# Shaping a minibinder against a Xanthomonas DUF6624 protein

The target is a DUF6624 domain-containing protein from Xanthomonas, possibly a single domain of it.

Target sequence: MFQHADADPALQQKMLKRLKLSHLPDGIDHKAYSLLVDRVRINLKKPQVYGSQFHRVDNTWVPYPIEHPADVDQRRQALGLMPLRLYACVVVAANTYNGN

Starting minibinder, 94 residues: SISERALERAVQNDITDIQIEETKEFVRRLREAGDNRIEQERVLEEAERRVDRRLDRLLEKFPVRDPRQRRKFIRLIDRGKRLFRRLVRFLANQ

Folding the sequences together gives this model.
């Protein structure tokens, strides 16, 4: 599903620190940043920052726990990401269309 | 201002509602098209046109007098259209 779950968490956290330090003028994919941040958070058993990681519960795709969930769209908007409820719709659609 | 932020959130919520509704309809029609590439392309183009029309109508729903605020709404709508094109193209390639 989201492929970073099997990676070394310490390495992922080091890579995240370097990504933040390299800064974002033109070459960085904000979506990739949010996915990495949230993957590191899930691997550390912490709530997500952006709500990018989902899992299946009773045939429904739901995000893993999200830090301060009432404010998640503010954090997502700061990175230019779509609102979480639209992203959830896309996750469901992508898994329904291809996986039945 | 606070009232400008509230209005912007209302516009964004309406954009999102339209995008969700149209994504669900797009997936349904794409499934009906099956492996027919010509019909898949028609479904995609129709979905893009429907969203373009529905998002443009939000300018009428939110009659903003301030030219700066109106230009901001136009930019939000244009971003919503571009995002929707990316979403349906992503879904069609899955």
């Amino acid at each position: 599903m989201f492929q970073h779950a099997d990676a070394d968490p310490a390495l992922q956290q080091k890579m995240l620190k370097r990504l933040k330090l390299s800064h974002l003028p033109d070459g960085i994919d904000h979506k990739a940043y949010s996915l990495l941040v949230d993957r590191v958070r899930i691997n550390l058993k912490k709530p997500q920052v952006y709500g990018s990681q989902f899992h299946r519960v009773d045939n429904t795709w739901v995000p893993y726990p999200i830090e301060h969930p009432a404010d998640v769209d503010q954090r997502r908007q700061a990175l230019g990401l779509m609102p979480l409820r639209l992203y959830a719709c896309v996750v469901v659609a992508a898994n329904t269309y291809n996986g039945n | 201002s606070i009232s400008e932020r509230a209005l912007e959130r209302a516009v964004q919520n309406d954009i999102t509602d339209i995008q969700i509704e149209e994504t669900k309809e797009f997936v349904r029609r794409l499934r009906e098209a099956g492996d027919n590439r010509i019909e898949q392309e028609r479904v995609l183009e129709e979905a893009e046109r429907r969203v373009d029309r529905r998002l443009d109508r939000l300018l009428e729903k939110f009659p903003v007098r301030d030219p700066r605020q109106r230009r901001k709404f136009i930019r939000l709508i244009d971003r919503g259209k571009r995002l929707f094109r990316r979403l349906v193209r992503f879904l069609a390639n899955q």

The site centres on a largely nonpolar patch of target Met82, Leu86, Cys89, Val90, Ala93 and Ala94, flanked by target Arg85 and Tyr97. Binder helices 1 and 3 lie against it.

All structures and outcomes here are computed rather than measured, with each effect judged from a predicted interface. Each variant is made from, and compared with, the working design, the best so far. Residues are the binder's unless assigned to the target.

## Isoleucine in place of Val27, tyrosine in place of Arg31

Would these replacements hurt binding?

Prediction: Yes, badly. Both original helix 1 residues graze target Tyr97. Bulkier shapes may fit poorly there, but the variant has no reliable pose to confirm this.

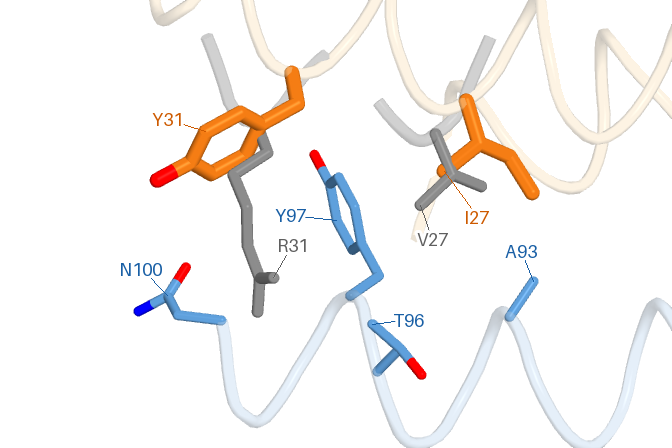
Ile27 and Tyr31 near target Ala93, Thr96 and Tyr97, with old side chains gray, new ones orange and target residues blue. These views use one predicted model apiece and draw its polar contacts as dashes; the text counts only contacts that most of the models share.

## Aspartate in place of Thr16, alanine in place of Leu30

What is this pair's effect on binding, in brief?

Prediction: Strongly negative. On helix 1, Thr16 rests against target Pro83 and Arg85, and Leu30 against target Tyr97. No dependable pose emerges, perhaps because both replacements remove nonpolar surface.

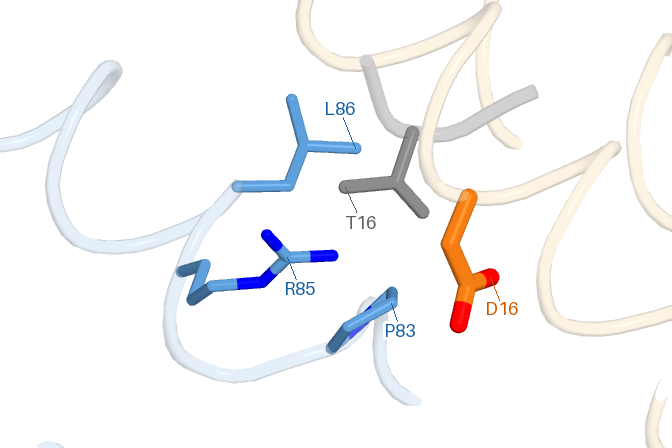
Asp16 near target Pro83, Arg85 and Leu86.

## Isoleucine in place of both Leu87 and Phe90

Do these replacements render the binder less effective?

Prediction: No, more effective, and both carry forward. On helix 3, Ile87 still meets target Leu86 and Val90 but leaves target Met82, while position 90 loses target Val90. These losses do not explain the gain.

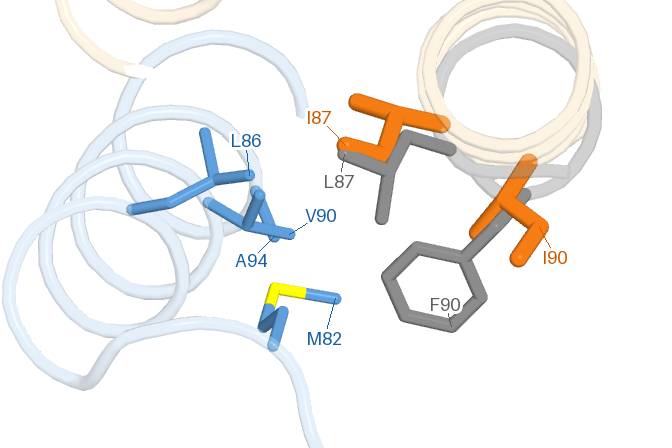
Ile87 and Ile90 near target Met82, Leu86 and Val90.

## Lysine in place of Asp17, valine in place of Arg31

Does this helix 1 pair weaken or strengthen binding?

Prediction: It weakens binding. Lys17 loses aspartate's salt bridge to target Arg85. Val31 still touches target Tyr97 but lacks arginine's hydrogen bond to the backbone of target Thr96. Either loss could outweigh Val27's new contact with that threonine.

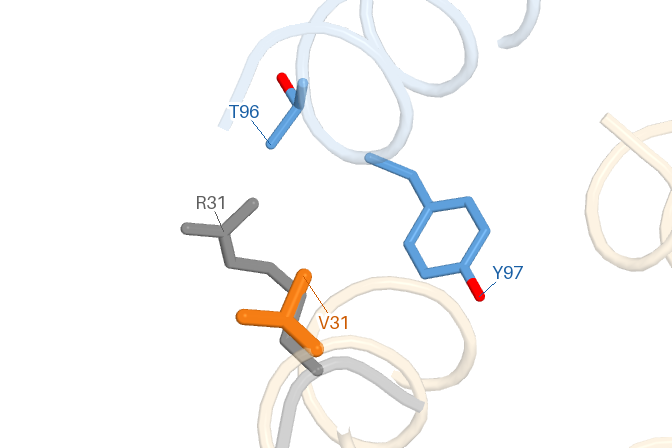
Val31 near target Thr96 and Tyr97.

## Alanine in place of Val27, glutamine in place of Arg79, histidine in place of Leu83

Is this variant an improvement or a regression?

Prediction: An improvement, and it becomes the working design. On helix 3, His83 keeps target Met82 and adds target Leu81, while Gln79 gives up a hydrogen bond to the backbone of target Gly80. Position 27 remains peripheral.

Elsewhere, Lys24, Ile87 and Gln94 gain target Cys89, Met82 and Tyr97 respectively, and Thr16 leaves target Pro83. Broader packing may explain the gain, though no single replacement can be credited.

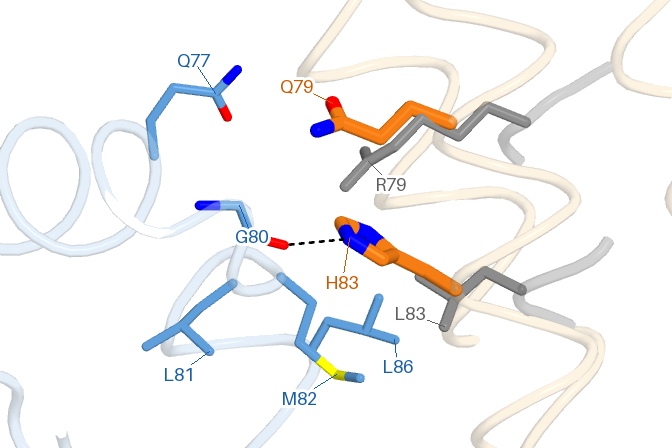
His83 and Gln79 near target Gly80, Leu81 and Met82.

## Glycine in place of Asp17, phenylalanine in place of Leu30

Would these replacements hurt how the binder sticks?

Prediction: Yes, they should. Glycine forfeits the salt bridge to target Arg85 and may loosen helix 1, while Phe30 loses leucine's contact with target Tyr97.

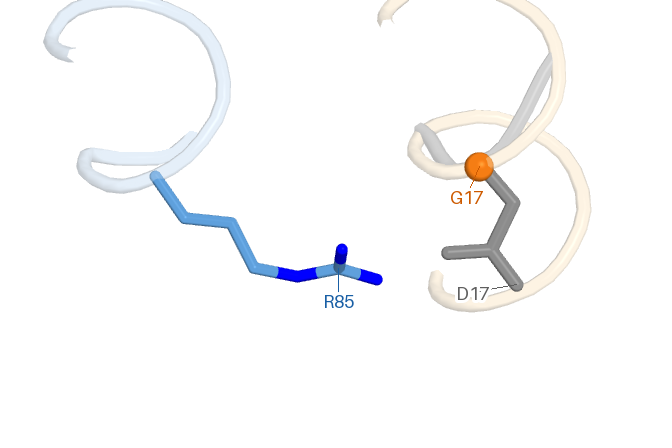
Gly17 near target Arg85.

## Glutamate in place of Gln40, methionine in place of Ile87

What is the effect on binding, briefly?

Prediction: Very negative, with no trustworthy pose. Gln40, on helix 2, only brushes target Tyr97, whereas Ile87 sits against target Met82, Leu86 and Val90. Flexible methionine may suit that patch poorly, though the added charge could also matter.

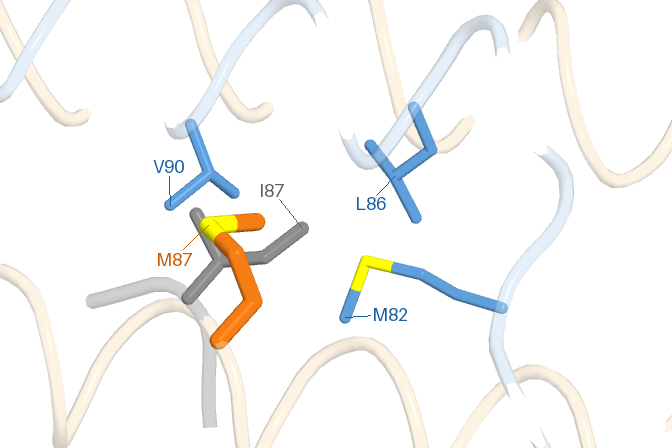
Met87 near target Met82, Leu86 and Val90.

## Lysine in place of both Arg31 and Leu91

Do these lysines make the binder less effective?

Prediction: Yes, far less. Position 31 leaves target Tyr97. Leu91, on helix 3, covers target Ala93 and Ala94, but lysine only skims the former, plausibly because charge suits their methyl groups poorly. Gln94 also loses target Ala94, although Gln12 gains target Pro83.

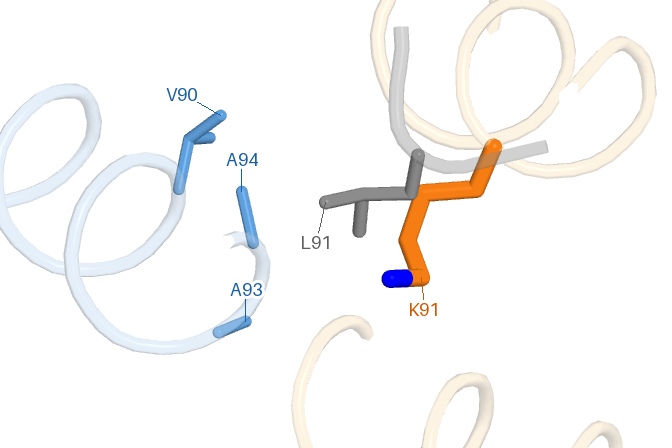
Lys91 near target Val90, Ala93 and Ala94.

## Alanine in place of Gly34, glutamine in place of Leu91

Does this pair weaken or strengthen binding?

Prediction: It weakens binding greatly. Polar Gln91 largely abandons the target alanines, and loop position 34 stops brushing target Tyr97. Leu30 and Gln94 lose that tyrosine too, and Gln94 leaves target Ala94, suggesting that this whole end loosens.

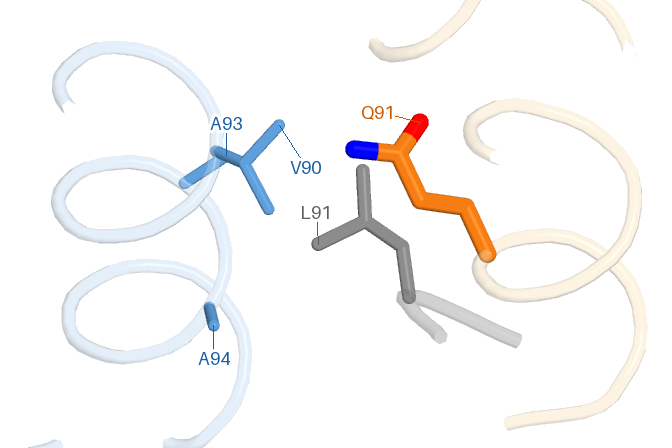
Gln91 near target Val90, Ala93 and Ala94.

## Phenylalanine in place of Arg31, tyrosine in place of Gln94

Is this an improvement or a regression in binding?

Prediction: A large regression. Both original residues touch target Tyr97, and terminal Gln94 also meets target Ala94 and hydrogen-bonds to target Asn98. Two rings might crowd this region, but the variant's placement is uncertain.

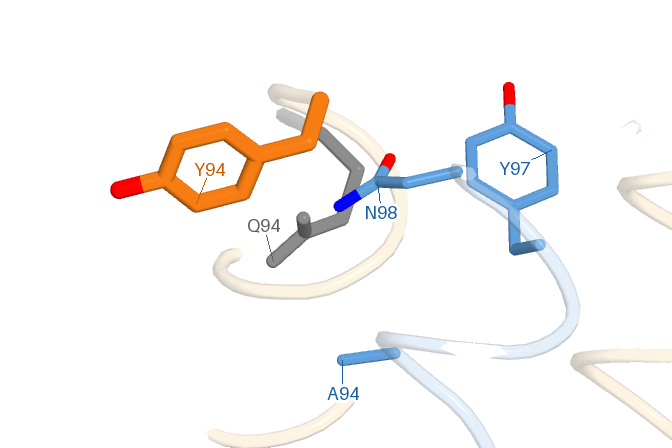
Tyr94 near target Ala94, Tyr97 and Asn98.

## Threonine in place of Ile20, asparagine in place of Gln40, glutamate in place of Gln94

Would this trio hurt binding?

Prediction: Yes, severely, leaving no reliable pose. Ile20, on helix 1, lies against target Arg85, Leu86 and Cys89, where smaller, polar threonine probably packs less well. The other replacements, both near target Tyr97, may contribute.

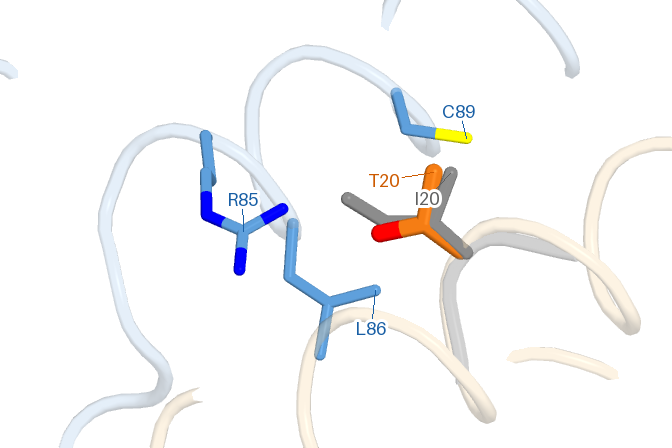
Thr20 near target Arg85, Leu86 and Cys89.

## Phenylalanine in place of Lys24, leucine in place of Ile87

In short, how does this pair affect binding?

Prediction: Very negatively. Lys24, on helix 1, touches target Cys89, and Ile87 occupies the nonpolar patch. The variant cannot be placed confidently. The starting design accommodates Leu87, which casts suspicion on bulky Phe24, although leucine's neighbours now differ.

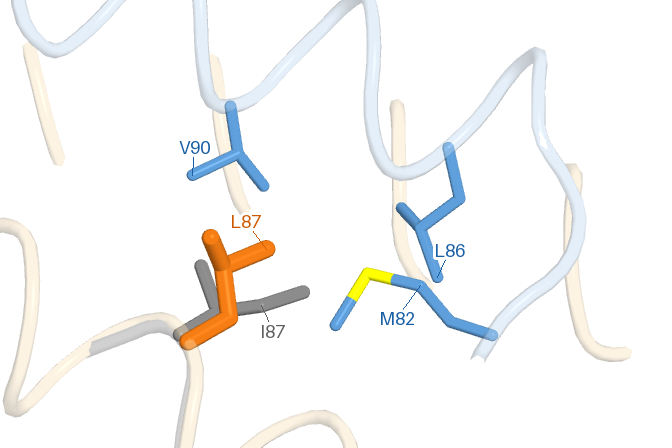
Leu87, overlaid on the earlier design's pose, near target Met82, Leu86 and Val90.

## Tryptophan in place of His83, leucine in place of Ile87

Do these replacements render the binder less effective?

Prediction: Yes, much less. His83 and Ile87 share target Met82, so a larger ring beside a differently branched neighbour may disrupt their fit. Without a credible pose, this remains conjecture.

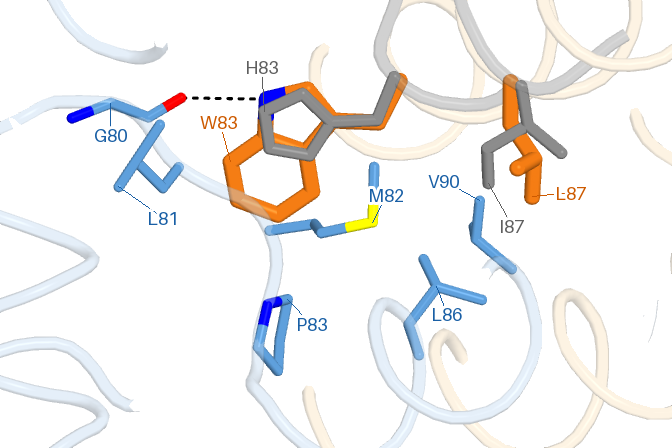
Trp83 and Leu87 near target Leu81, Met82, Leu86 and Val90.

## Isoleucine in place of Gln12, glutamate in place of Asp17, leucine in place of Arg31

Does this helix 1 trio weaken or strengthen binding?

Prediction: It weakens binding sharply. In the working design, Gln12 skims target Pro83, Asp17 pairs with target Arg85, and Arg31 meets target Tyr97. The variant has no settled pose, so the cause is unresolved.

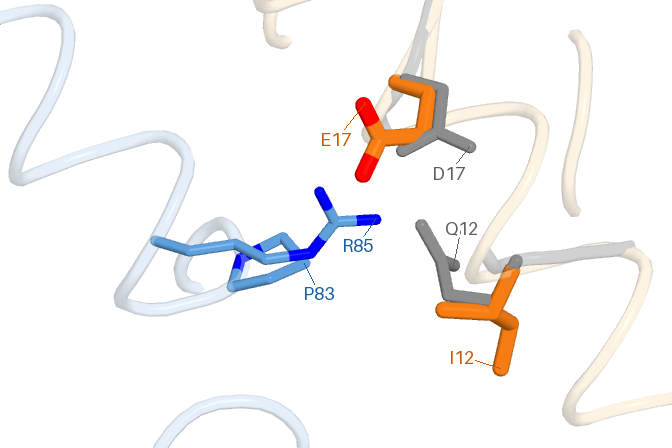
Ile12 and Glu17, overlaid on the earlier design's pose, near target Pro83 and Arg85.

## Glutamate in place of Asp17, valine in place of Ile20

Is this variant an improvement or a regression?

Prediction: A major regression. Glu17 preserves the salt bridge to target Arg85, while Val20 loses that arginine but keeps target Leu86 and Cys89. Side-chain length seems to matter at one or both positions, even with charge and polarity conserved.

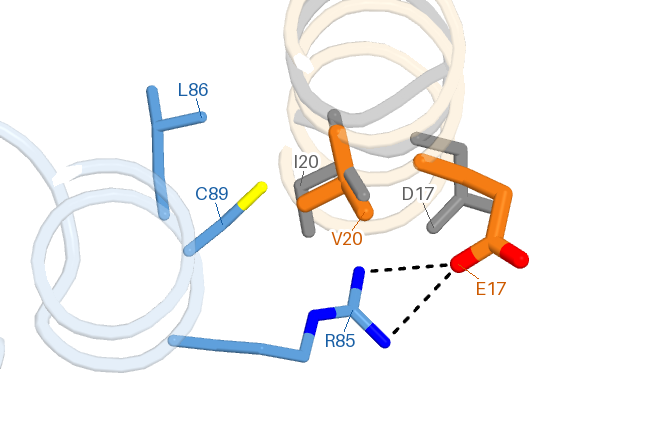
Val20 and Glu17 near target Arg85, Leu86 and Cys89.

## Valine in place of Ile77, glutamate in place of Arg86

Would these replacements hurt binding?

Prediction: No, they should help, and both carry forward. Neither original helix 3 residue steadily touches the target, nor does Val77. Glu86, however, forms a salt bridge with target Lys31, making charge reversal the likelier cause, though it is not tested alone. Ile90 also gains target Val90, while Gln94 leaves target Ala94.

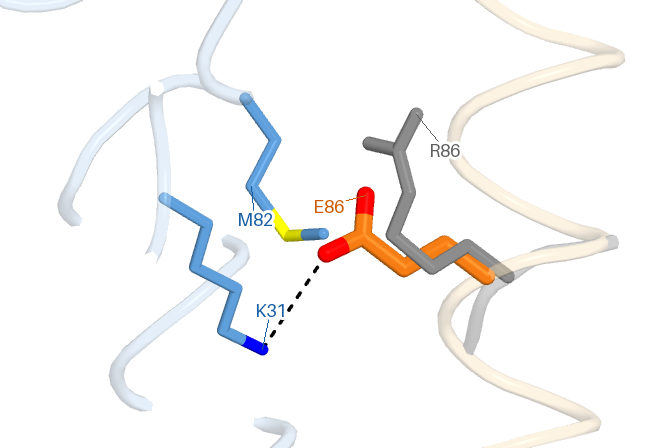
Glu86 near target Lys31 and Met82.

## Lysine in place of both Leu30 and Ile87

What is the effect on binding, in brief?

Prediction: Strongly negative. Lys30 loses target Tyr97. Lys87 hydrogen-bonds to the backbone of target Leu86 and touches target Cys89, but leaves target Met82 and Val90. Asn13's hydrogen bond to target Arg85, Glu86's salt bridge and Ile90's packing also vanish, suggesting that charge at nonpolar contacts shifts the interface.

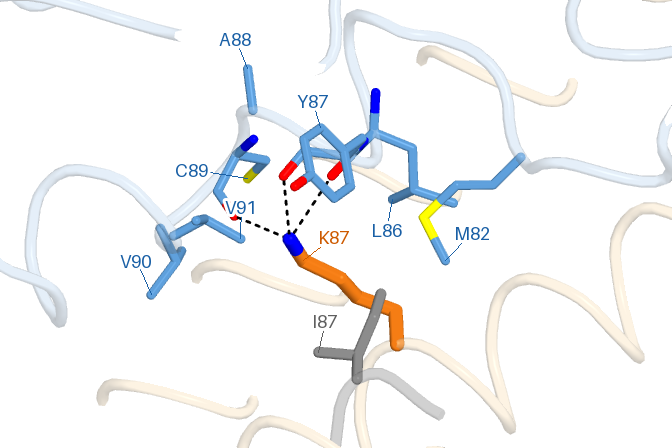
Lys87 near target Met82, Leu86, Cys89 and Val90.

## What this target wants

The best design comes from the Val77 and Glu86 variant, which also carries Ala27, Gln79, His83, Ile87 and Ile90. Its interface is confidently modelled, and its predicted binding is far better than the start's.

Final sequence: SISERALERAVQNDITDIQIEETKEFARRLREAGDNRIEQERVLEEAERRVDRRLDRLLEKFPVRDPRQRRKFIRLVDQGKRHFREIVRILANQ

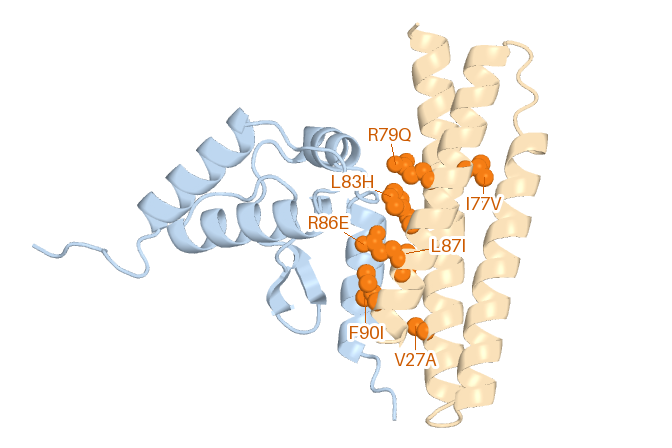
The final complex, with the target pale blue, the binder pale orange and side chains that differ from the start as orange spheres.

The predictions favor a nonpolar centre: Ile20 against target Arg85, Leu86 and Cys89, Ile87 against target Met82, Leu86 and Val90, Ile90 on target Val90, and Leu91 over target Ala93 and Ala94. Around it, they favor acids facing positive charges, with Asp17 at target Arg85 and Glu86 at target Lys31. His83 lies on target Met82 and hydrogen-bonds to the backbone of target Gly80, while Leu30 and Arg31 hold target Tyr97.

They disfavor polar or charged residues at positions 20, 87 and 91, losing or lengthening Asp17, and new aromatic rings around target Tyr97. Every variant combines replacements, so each of these preferences remains an inference.